The starting design was a 120-residue nanobody set against a bacterial formyl transferase N-terminal domain-containing protein, on a surface made mostly of loops.

Target sequence: MRIAIITQEDPFYLPPALNTLCQTQKDNIVALIVTPSFNEKITSTAKRLYHFYGAFDFSRLLAYYAWAKALNHLNYWRPLTRPYSASEIAHRYDIDLYQPSKINAANFVDTLKHKIRPDLLVSVAASQILKKSVLEVPPLGCINLHSAPLPRYQGMMPNFWTMVNNEPEATVTIHYMVEKLDAGDIILQKSVPINPSDSLHDLMVRSKIIGAKALLEAIDKIEAGTVDAKPQDSTQATYFSFPTRKDAHRLRFQGRRLL

Starting nanobody: EVQLVESGGGLVQPGGSLRLSCTTSTSLSSFYIMGWYRQAPGKQRELVASILSSGYTFYADSMKGRFTISRDNARNTVFLEMNNLTTEDTAVYYCNANSGKKGKHRDEYWGQGTQVTVSS

Here is the predicted structure of the unmutated complex.
């Protein structure tokens, strides 16, 4: 079975999850497709993160980012630590790396159909909506990891919203992809503990680790012919956009840290 | 040489049914995945349904609940049962099969297609 992974670059949450997938499925993973984050200017992304984290935590985030970039460079020559980029993962496992600016562009869809030729697309924090022209290429469909109890918490930053809304636990959901965001049939769901001392960062790390294992279970079910995916009840759907500075203050007022 | 031969196409009225057959020149066990694609005039070829050697089936969203893919290993044949057909289902339907070892290597085979026309 030929698997292509669609993801974005992030040094903190995605590389450990991608490493878990590749360790188990390396013989089946034929491509790693890395899309640009949010499809916006880096200054706009930095401004949004600054407003969300505030000056102190944003400064800490920049220091962590700089340190992660240094470790990523060192790991390229000698892999002494965990991976810090999707590009490093592609290098470690000898997986073909693709970096389309637009995943739905006709030239990339042609590459997907004729060169990559995946049987299954696996999305881990894809930064772009997959259109019908992409979704219909793999004969086994497209599956996505979403860190929320779908149909609730569709949209962005689901771990933040589950935490600030005092959910008793977080959830990871593996679901089929359709053009409507986060709306496809659910393959499986797993609980993610929320510990009293967790920061948002701690929860996001734990969610991605449990989510990677859930993705492996879903892949095994597809391969074995034992999938029993369930439609989502759209009357229960909720949607959240990227959280504001006021939303971050709500979380801190509850005694939680972002980092 | 691997050959895929489609049959069962034709003209049907809206709301009608057809059963497409794809007969292979080799055992179905030599293919890890088979499926049906269609191409309407002026449109790109699109997936309809697929079936793994394990029996796992996948359907494109627009075909879900109306179409059924199945296999008969004894007759080296994969079927597509199409129900509640509409004029939008008018297309050439192609059989597809993939063989080879698990992982990066595979050989892909296509039939010549069979016409399905839904018209009142």
């Amino acid at each position: 079975m030929r698997i292509a992974i669609i993801t974005q670059e992030d040094p903190f949450y995605l590389p450990p999850a991608l490493n878990t997938l590749c360790q188990t499925q390396k013989d089946n993973i034929v491509a790693l497709i890395v899309t640009p984050s949010f499809n916006e200017k880096i200054t706009s992304t930095a401004k949004r993160l600054y407003h969300f984290y505030g000056a102190f935590d944003f400064s800490r985030l920049l220091a962590y980012y700089a340190w992660a970039k240094a470790l990523n460079h060192l790991n390229y020559w000698r892999p002494l630590t965990r991976p810090y980029s999707a590009s490093e993962i592609a290098h470690r496992y000898d997986i073909d790396l693709y970096q389309p600016s637009k995943i739905n562009a006709a030239n990339f869809v042609d590459t997907l159909k004729h060169k990559i030729r995946p049987d299954l697309l696996v999305s881990v924090a894809a930064s772009q909506i997959l259109k019908k022209s992409v979704l219909e290429v793999p004969p086994l469909g497209c599956i996505n990891l979403h860190s929320a109890p779908l149909p609730r918490y569709q949209g962005m930053m689901p771990n933040f919203w589950t935490m600030v809304n005092n959910e008793p636990e977080a959830t990871v959901t593996i679901h089929y992809m359709v053009e409507k965001l986060d709306a496809g049939d659910i393959i499986l769901q797993k609980s993610v503990p929320i510990n009293p001392s967790d920061s948002l960062h701690d929860l996001m790390v734990r969610s991605k680790i449990i989510g990677a294992k859930a993705l492996l279970e879903a892949i095994d079910k597809i391969e074995a012919g034992t999938v029993d995916a369930k439609p989502q009840d759209s009357t229960q759907a909720t949607y959240f956009s990227f959280p504001t500075r006021k939303d971050a203050h709500r979380l801190r007022f509850q005694g939680r840290r972002l980092l | 040489e691997v050959q895929l031969v489609e049959s069962g196409g034709g003209l049907v009225q809206p709301g009608g049914s057809l059963r497409l057959s794809c007969t292979t020149s080799t055992s179905l066990s030599s293919f890890y995945i088979m499926g049906w694609y269609r191409q309407a005039p002026g449109k790109q070829r699109e997936l309809v349904a697929s079936i793994l050697s394990s029996g796992y089936t996948f359907y494109a969203d627009s075909m879900k609940g109306r179409f059924t893919i199945s296999r008969d290993n004894a007759r080296n044949t994969v079927f597509l049962e199409m129900n509640n057909l509409t004029t939008e289902d008018t297309a050439v339907y192609y059989c597809n099969a993939n063989s080879g070892k698990k992982g990066k290597h595979r050989d892909e085979y296509w039939g010549q297609g069979t016409q399905v026309t839904v018209s009142s």

All structures and binding outcomes here were computed predictions, not measurements. Residues are numbered sequentially along each chain, not by an antibody scheme.

Binder residues I33, L47, S50, L52, Y56 and F58 gathered around the target's P139 and L140. CDR2 also reached the target stretch from I222 to V227, while CDR3 lay against a charged patch formed by target R2, R117 and D119. Each round made one substitution in the parent, the best design up to that point.

Round 1 made Y32F in CDR1, and predicted affinity was higher. The tyrosine had hydrogen-bonded to target D119, whereas the phenylalanine lay against target M1, L140 and E223. Losing the hydroxyl probably let the ring settle into a less polar spot. Elsewhere, the backbone of binder R45 gained a hydrogen bond to target K113, while binder S54 lost its hold on target E223 and A224, and binder Y56 left target I222. Y32F became the parent.

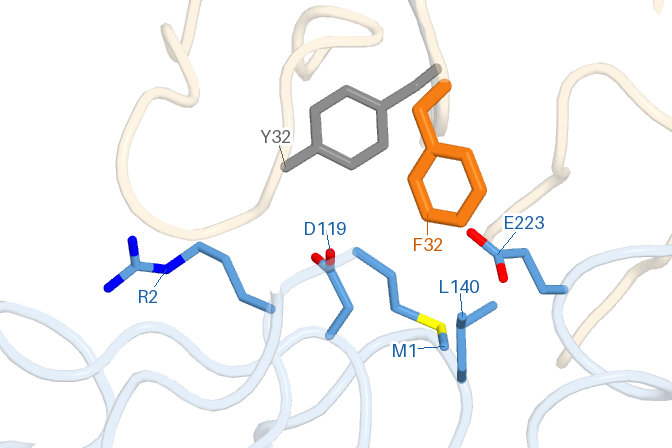
Y32F, with the old side chain in gray, the new one in orange, and target M1, R2, D119, L140 and E223 in blue. Dashes in these pictures mark polar contacts in a single prediction; some don't hold up in repeat predictions, and the text doesn't count them.

In round 2, R106I in CDR3 was predicted to diminish binding sharply. Although close to the like charges of target R2 and R117, the arginine had packed against R2, hydrogen-bonded to the R117 backbone and formed a salt bridge with target D119. Isoleucine can supply neither polar interaction, which may be why the variant could not be placed reliably.

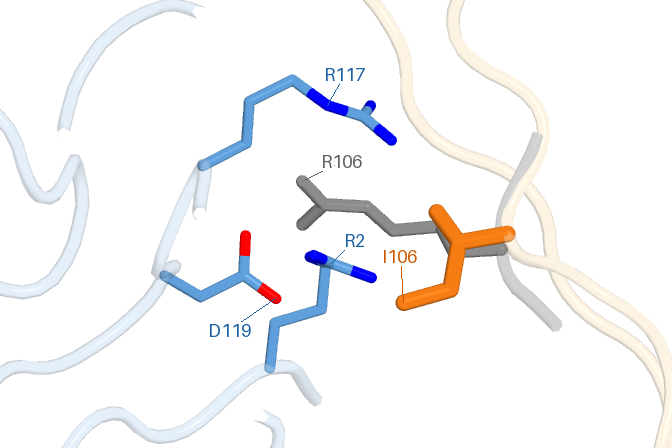
R106I laid onto the parent's pose, beside target R2, R117 and D119.

Round 3 tried Y56N in CDR2 and gave much lower predicted affinity. The tyrosine had rested on target G225 and V227 and hydrogen-bonded to target Y176. With asparagine, no dependable binding mode emerged. Its amide can form hydrogen bonds, but was presumably too short to replace the ring's reach and surface.

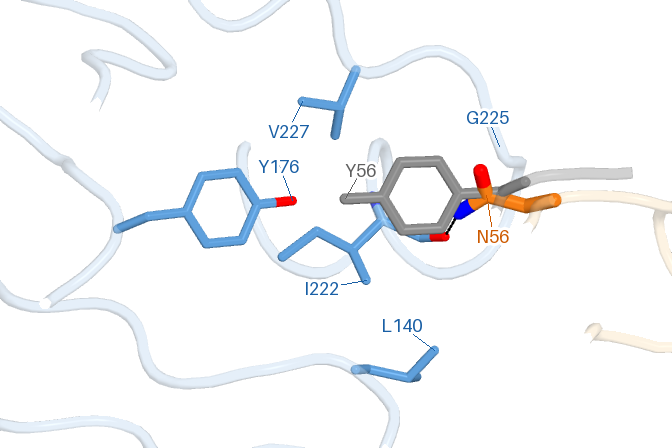
Y56N among target L140, Y176, I222, G225 and V227.

S54W, also in CDR2, followed in round 4 and lowered predicted affinity steeply. The serine had only grazed target A224 and G225, and the tryptophan variant had no settled position. Such light contact need not mean spare room, and the indole may have crowded this edge of the interface.

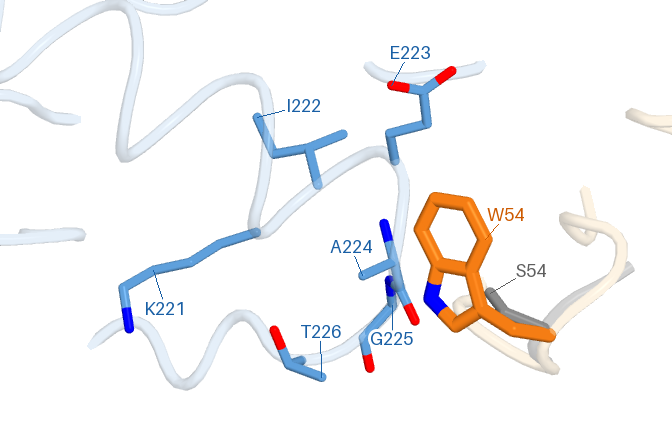
S54W superimposed on the parent's pose, along target residues K221 to T226.

With F58L in round 5, predicted affinity was far lower. This CDR2 phenylalanine had covered target P139, L140 and G141, and leucine left the placement of the nanobody uncertain. Hydrophobicity alone seemed insufficient, perhaps because a flat ring lies against proline and glycine better than a branched chain does.

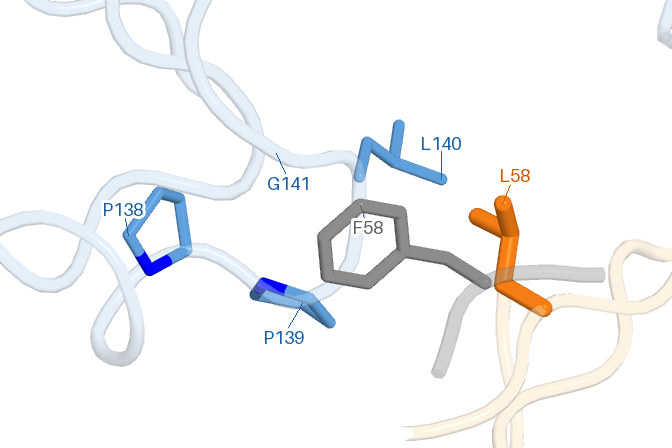
F58L beside target P138, P139, L140 and G141.

Round 6 introduced G103A in CDR3, which was predicted to boost binding. The glycine backbone had hydrogen-bonded to target R2 and N28. Alanine kept only the bond to R2 but added packing against that residue, and its methyl may also have steadied the loop. Binder R45 lost its bond to target K113, and binder R106 no longer sat near the like charge of target R117. The parent became Y32F+G103A.

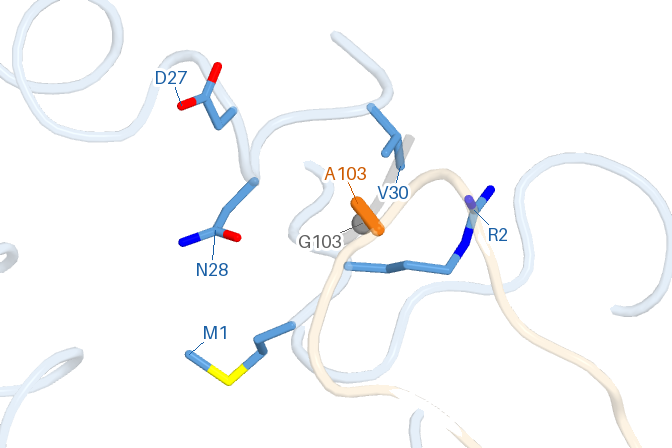
G103A near target M1, R2, D27, N28 and V30.

In round 7, A103W brought a large drop in predicted affinity. Alanine had combined a backbone hydrogen bond with packing at target R2, but tryptophan yielded no trustworthy complex. With the backbone so near the target, there was probably too little space for a bulky ring.

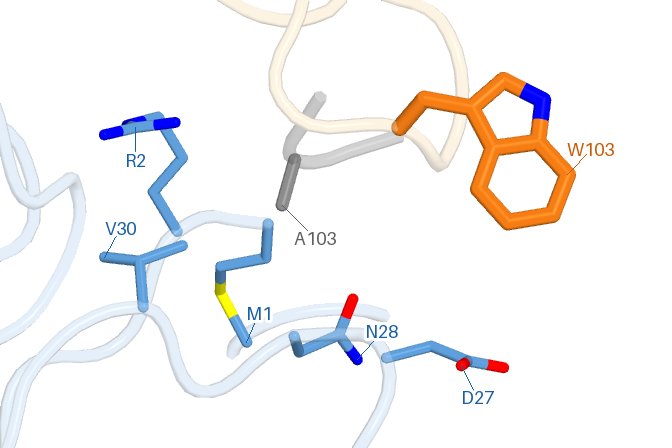
A103W laid onto the parent's pose, with target M1, R2, D27, N28 and V30.

Round 8 tested Y56W, and predicted affinity was lower. In this parent the tyrosine touched target L140, I222, G225 and V227 and hydrogen-bonded to target Y176. Tryptophan retained only G225 and V227. The penalty was milder than with asparagine, suggesting that another aromatic ring could do part of the tyrosine's job.

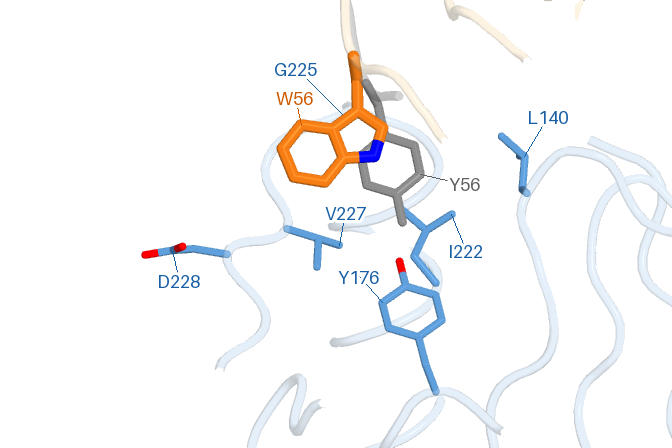
Y56W among target L140, Y176, I222, G225, V227 and D228.

S50A in CDR2, the substitution of round 9, was predicted to diminish binding greatly. The serine had sat against target P139 and hydrogen-bonded to its backbone. Removing just the hydroxyl left no convincing pose, which pointed to that bond as an anchor within an otherwise nonpolar patch.

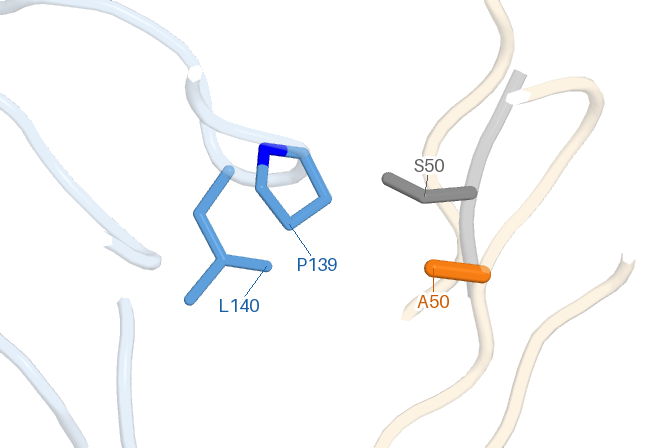
S50A beside target P139 and L140.

Predicted affinity fell heavily with R106G in round 10. The arginine had still packed against target R2 and paired with target D119, while the glycine variant found no clear seat. Together with the isoleucine result, this suggested that the long, charged side chain was worth more than any repulsion it incurred.

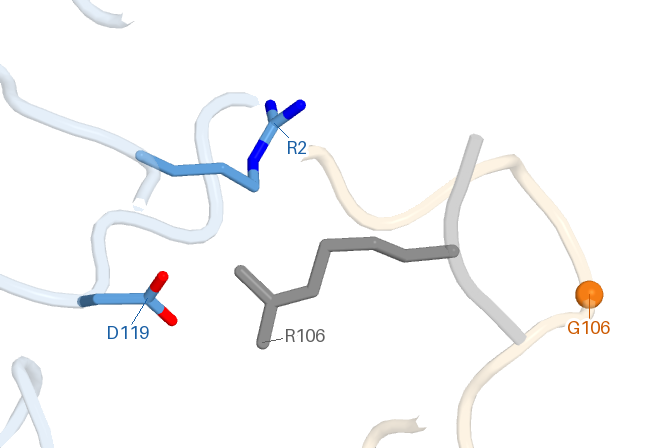
R106G superimposed on the parent's pose, with target R2 and D119.

Round 11 made Y56I, for which predicted affinity was much lower. The variant could not be positioned with confidence. Isoleucine is hydrophobic, but lacks both the ring that had spanned target L140, I222, G225 and V227 and the hydroxyl suited to target Y176. The site appeared to want both.

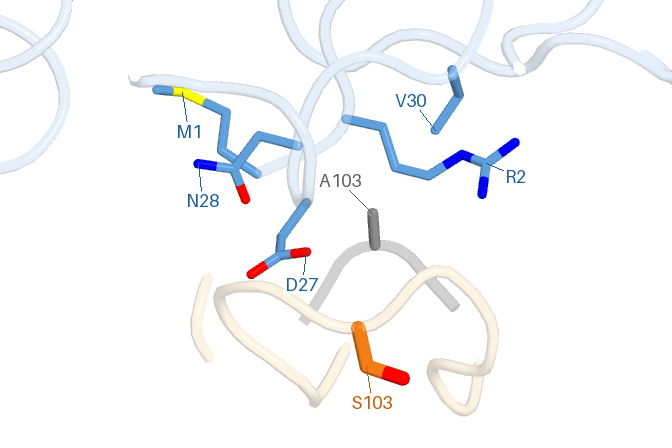
Y56I with target L140, Y176, I222, G225 and V227.

In round 12, S54Y was predicted to weaken binding severely. The serine had just skirted target E223, A224 and G225, and tyrosine gave no reliable arrangement. As with tryptophan, excess bulk beside the target was the likeliest explanation.

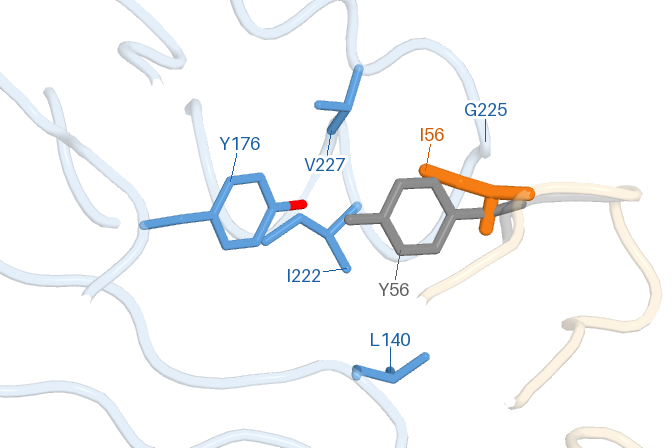
S54Y next to target E223, A224 and G225.

Round 13 placed I33E in CDR1, and predicted affinity was far lower. The isoleucine had packed against target D119, P139 and L140, but the glutamate variant had no well-defined pose. A carboxylate here would face nonpolar side chains and the like charge of D119, both plausibly costly.

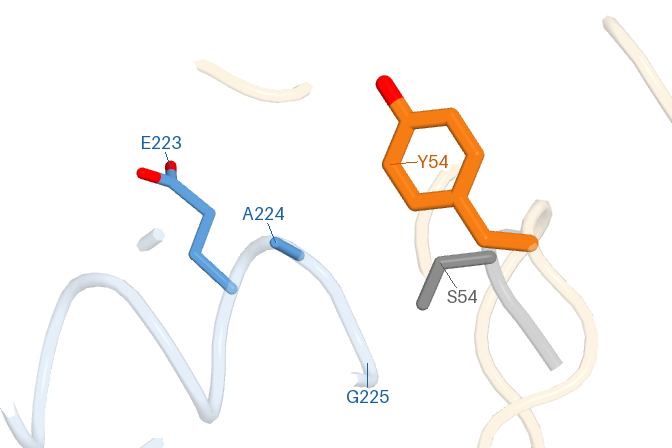
I33E laid onto the parent's pose, against target D119, P139 and L140.

I33V in round 14 reduced predicted affinity, though less drastically. Valine stayed on target P139 but no longer reached D119 or L140. It preserved the nonpolar character, so the missing carbon seemed to account for the loss.

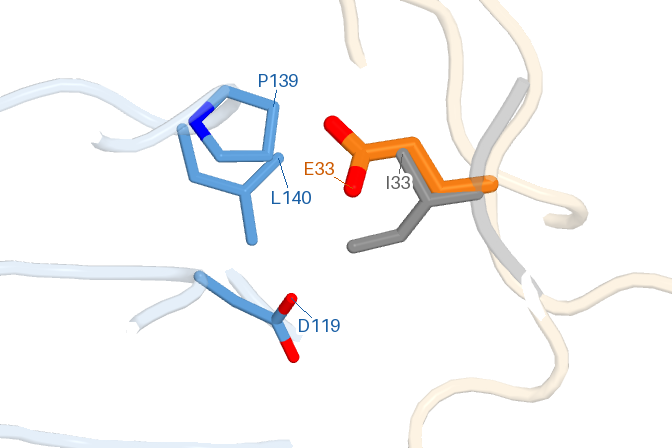
I33V beside target D119, P139 and L140.

Round 15 tried S50M, which was predicted to diminish binding markedly. Methionine could not donate the serine's hydrogen bond to the backbone of target P139, and no credible complex resulted. Since small and large nonpolar replacements both fared badly, the hydroxyl was probably what mattered, with crowding a possible extra cost here.

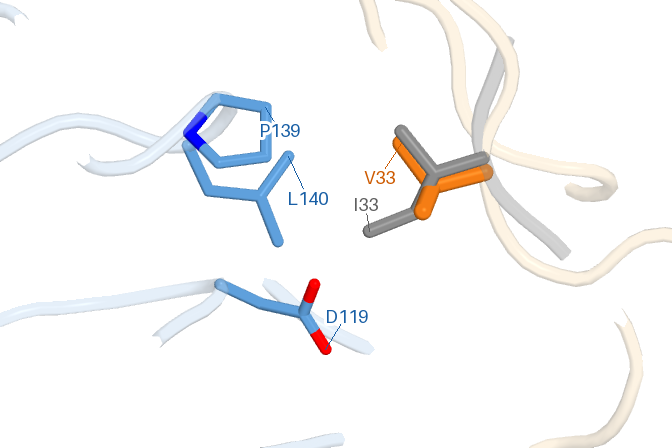
I33V viewed with target D119, P139 and L140.



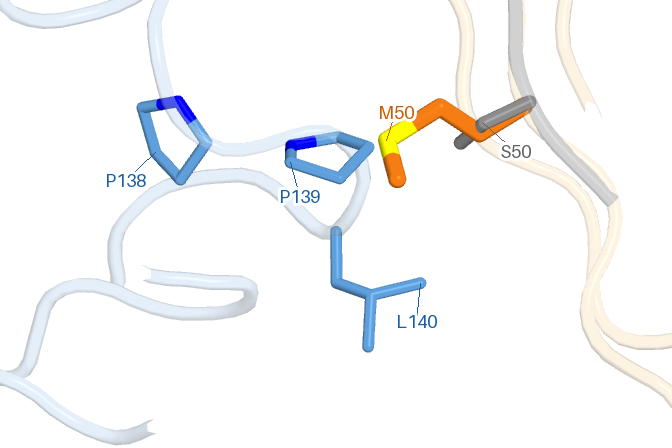
S50M beside target P138, P139 and L140.

In the next round, F31I in CDR1 gave higher predicted affinity. Neither side chain made steady contact with the target, so direct contacts did not explain the gain. In CDR2, binder S54 gained packing against target A224 and a hydrogen bond to the G225 backbone, while binder Y56 gave up its contact with G225 and bonded to the backbone of target L140. The substitution may have acted indirectly by shifting how the loops sat, and it was kept.

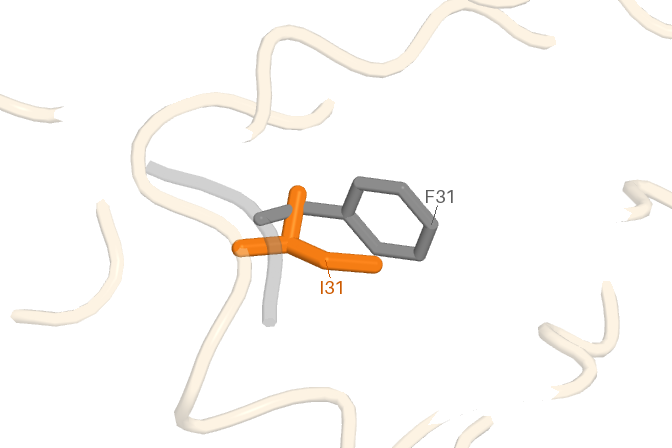
F31I, with no target residue near enough to be drawn.

The best design overall was F31I+Y32F+G103A, with a confidently modelled interface and far higher predicted affinity than the start.

Final nanobody: EVQLVESGGGLVQPGGSLRLSCTTSTSLSSIFIMGWYRQAPGKQRELVASILSSGYTFYADSMKGRFTISRDNARNTVFLEMNNLTTEDTAVYYCNANSGKKAKHRDEYWGQGTQVTVSS

Its modelled interface also included salt bridges from binder K64, K101 and E108 to target D185, E223 and R117, respectively, though these positions were never varied.

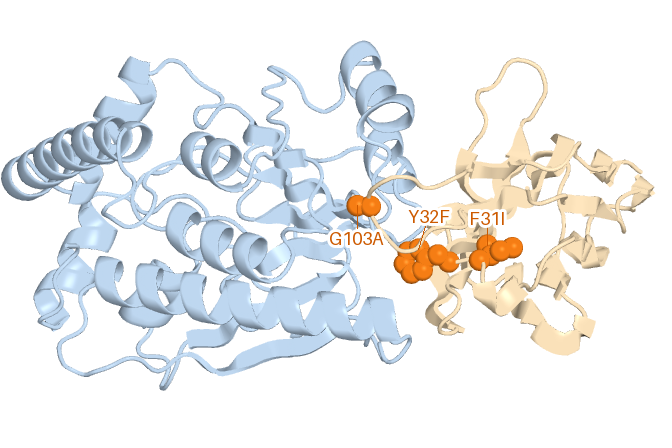
The final complex, with the target in pale blue, the binder in pale orange and the side chains that differ from the start as orange spheres.

The predictions favored a binder that covered target P139 and L140 with a full-length isoleucine at 33, an aromatic ring at 58 and a serine at 50 to bond to the target backbone. They preferred tyrosine at binder position 56, where it combined packing with a hydrogen bond to target Y176, and arginine at 106 to pair with target D119. Around that core, the gains came from modest nonpolar substitutions in the binder: phenylalanine at 32, alanine at 103 and, without direct contact, isoleucine at 31. The predictions argued against large aromatics at 54 or 103, serine in place of alanine at 103, a negative charge or shorter chain at 33, and stripping the polar groups from 50, 56 or 106.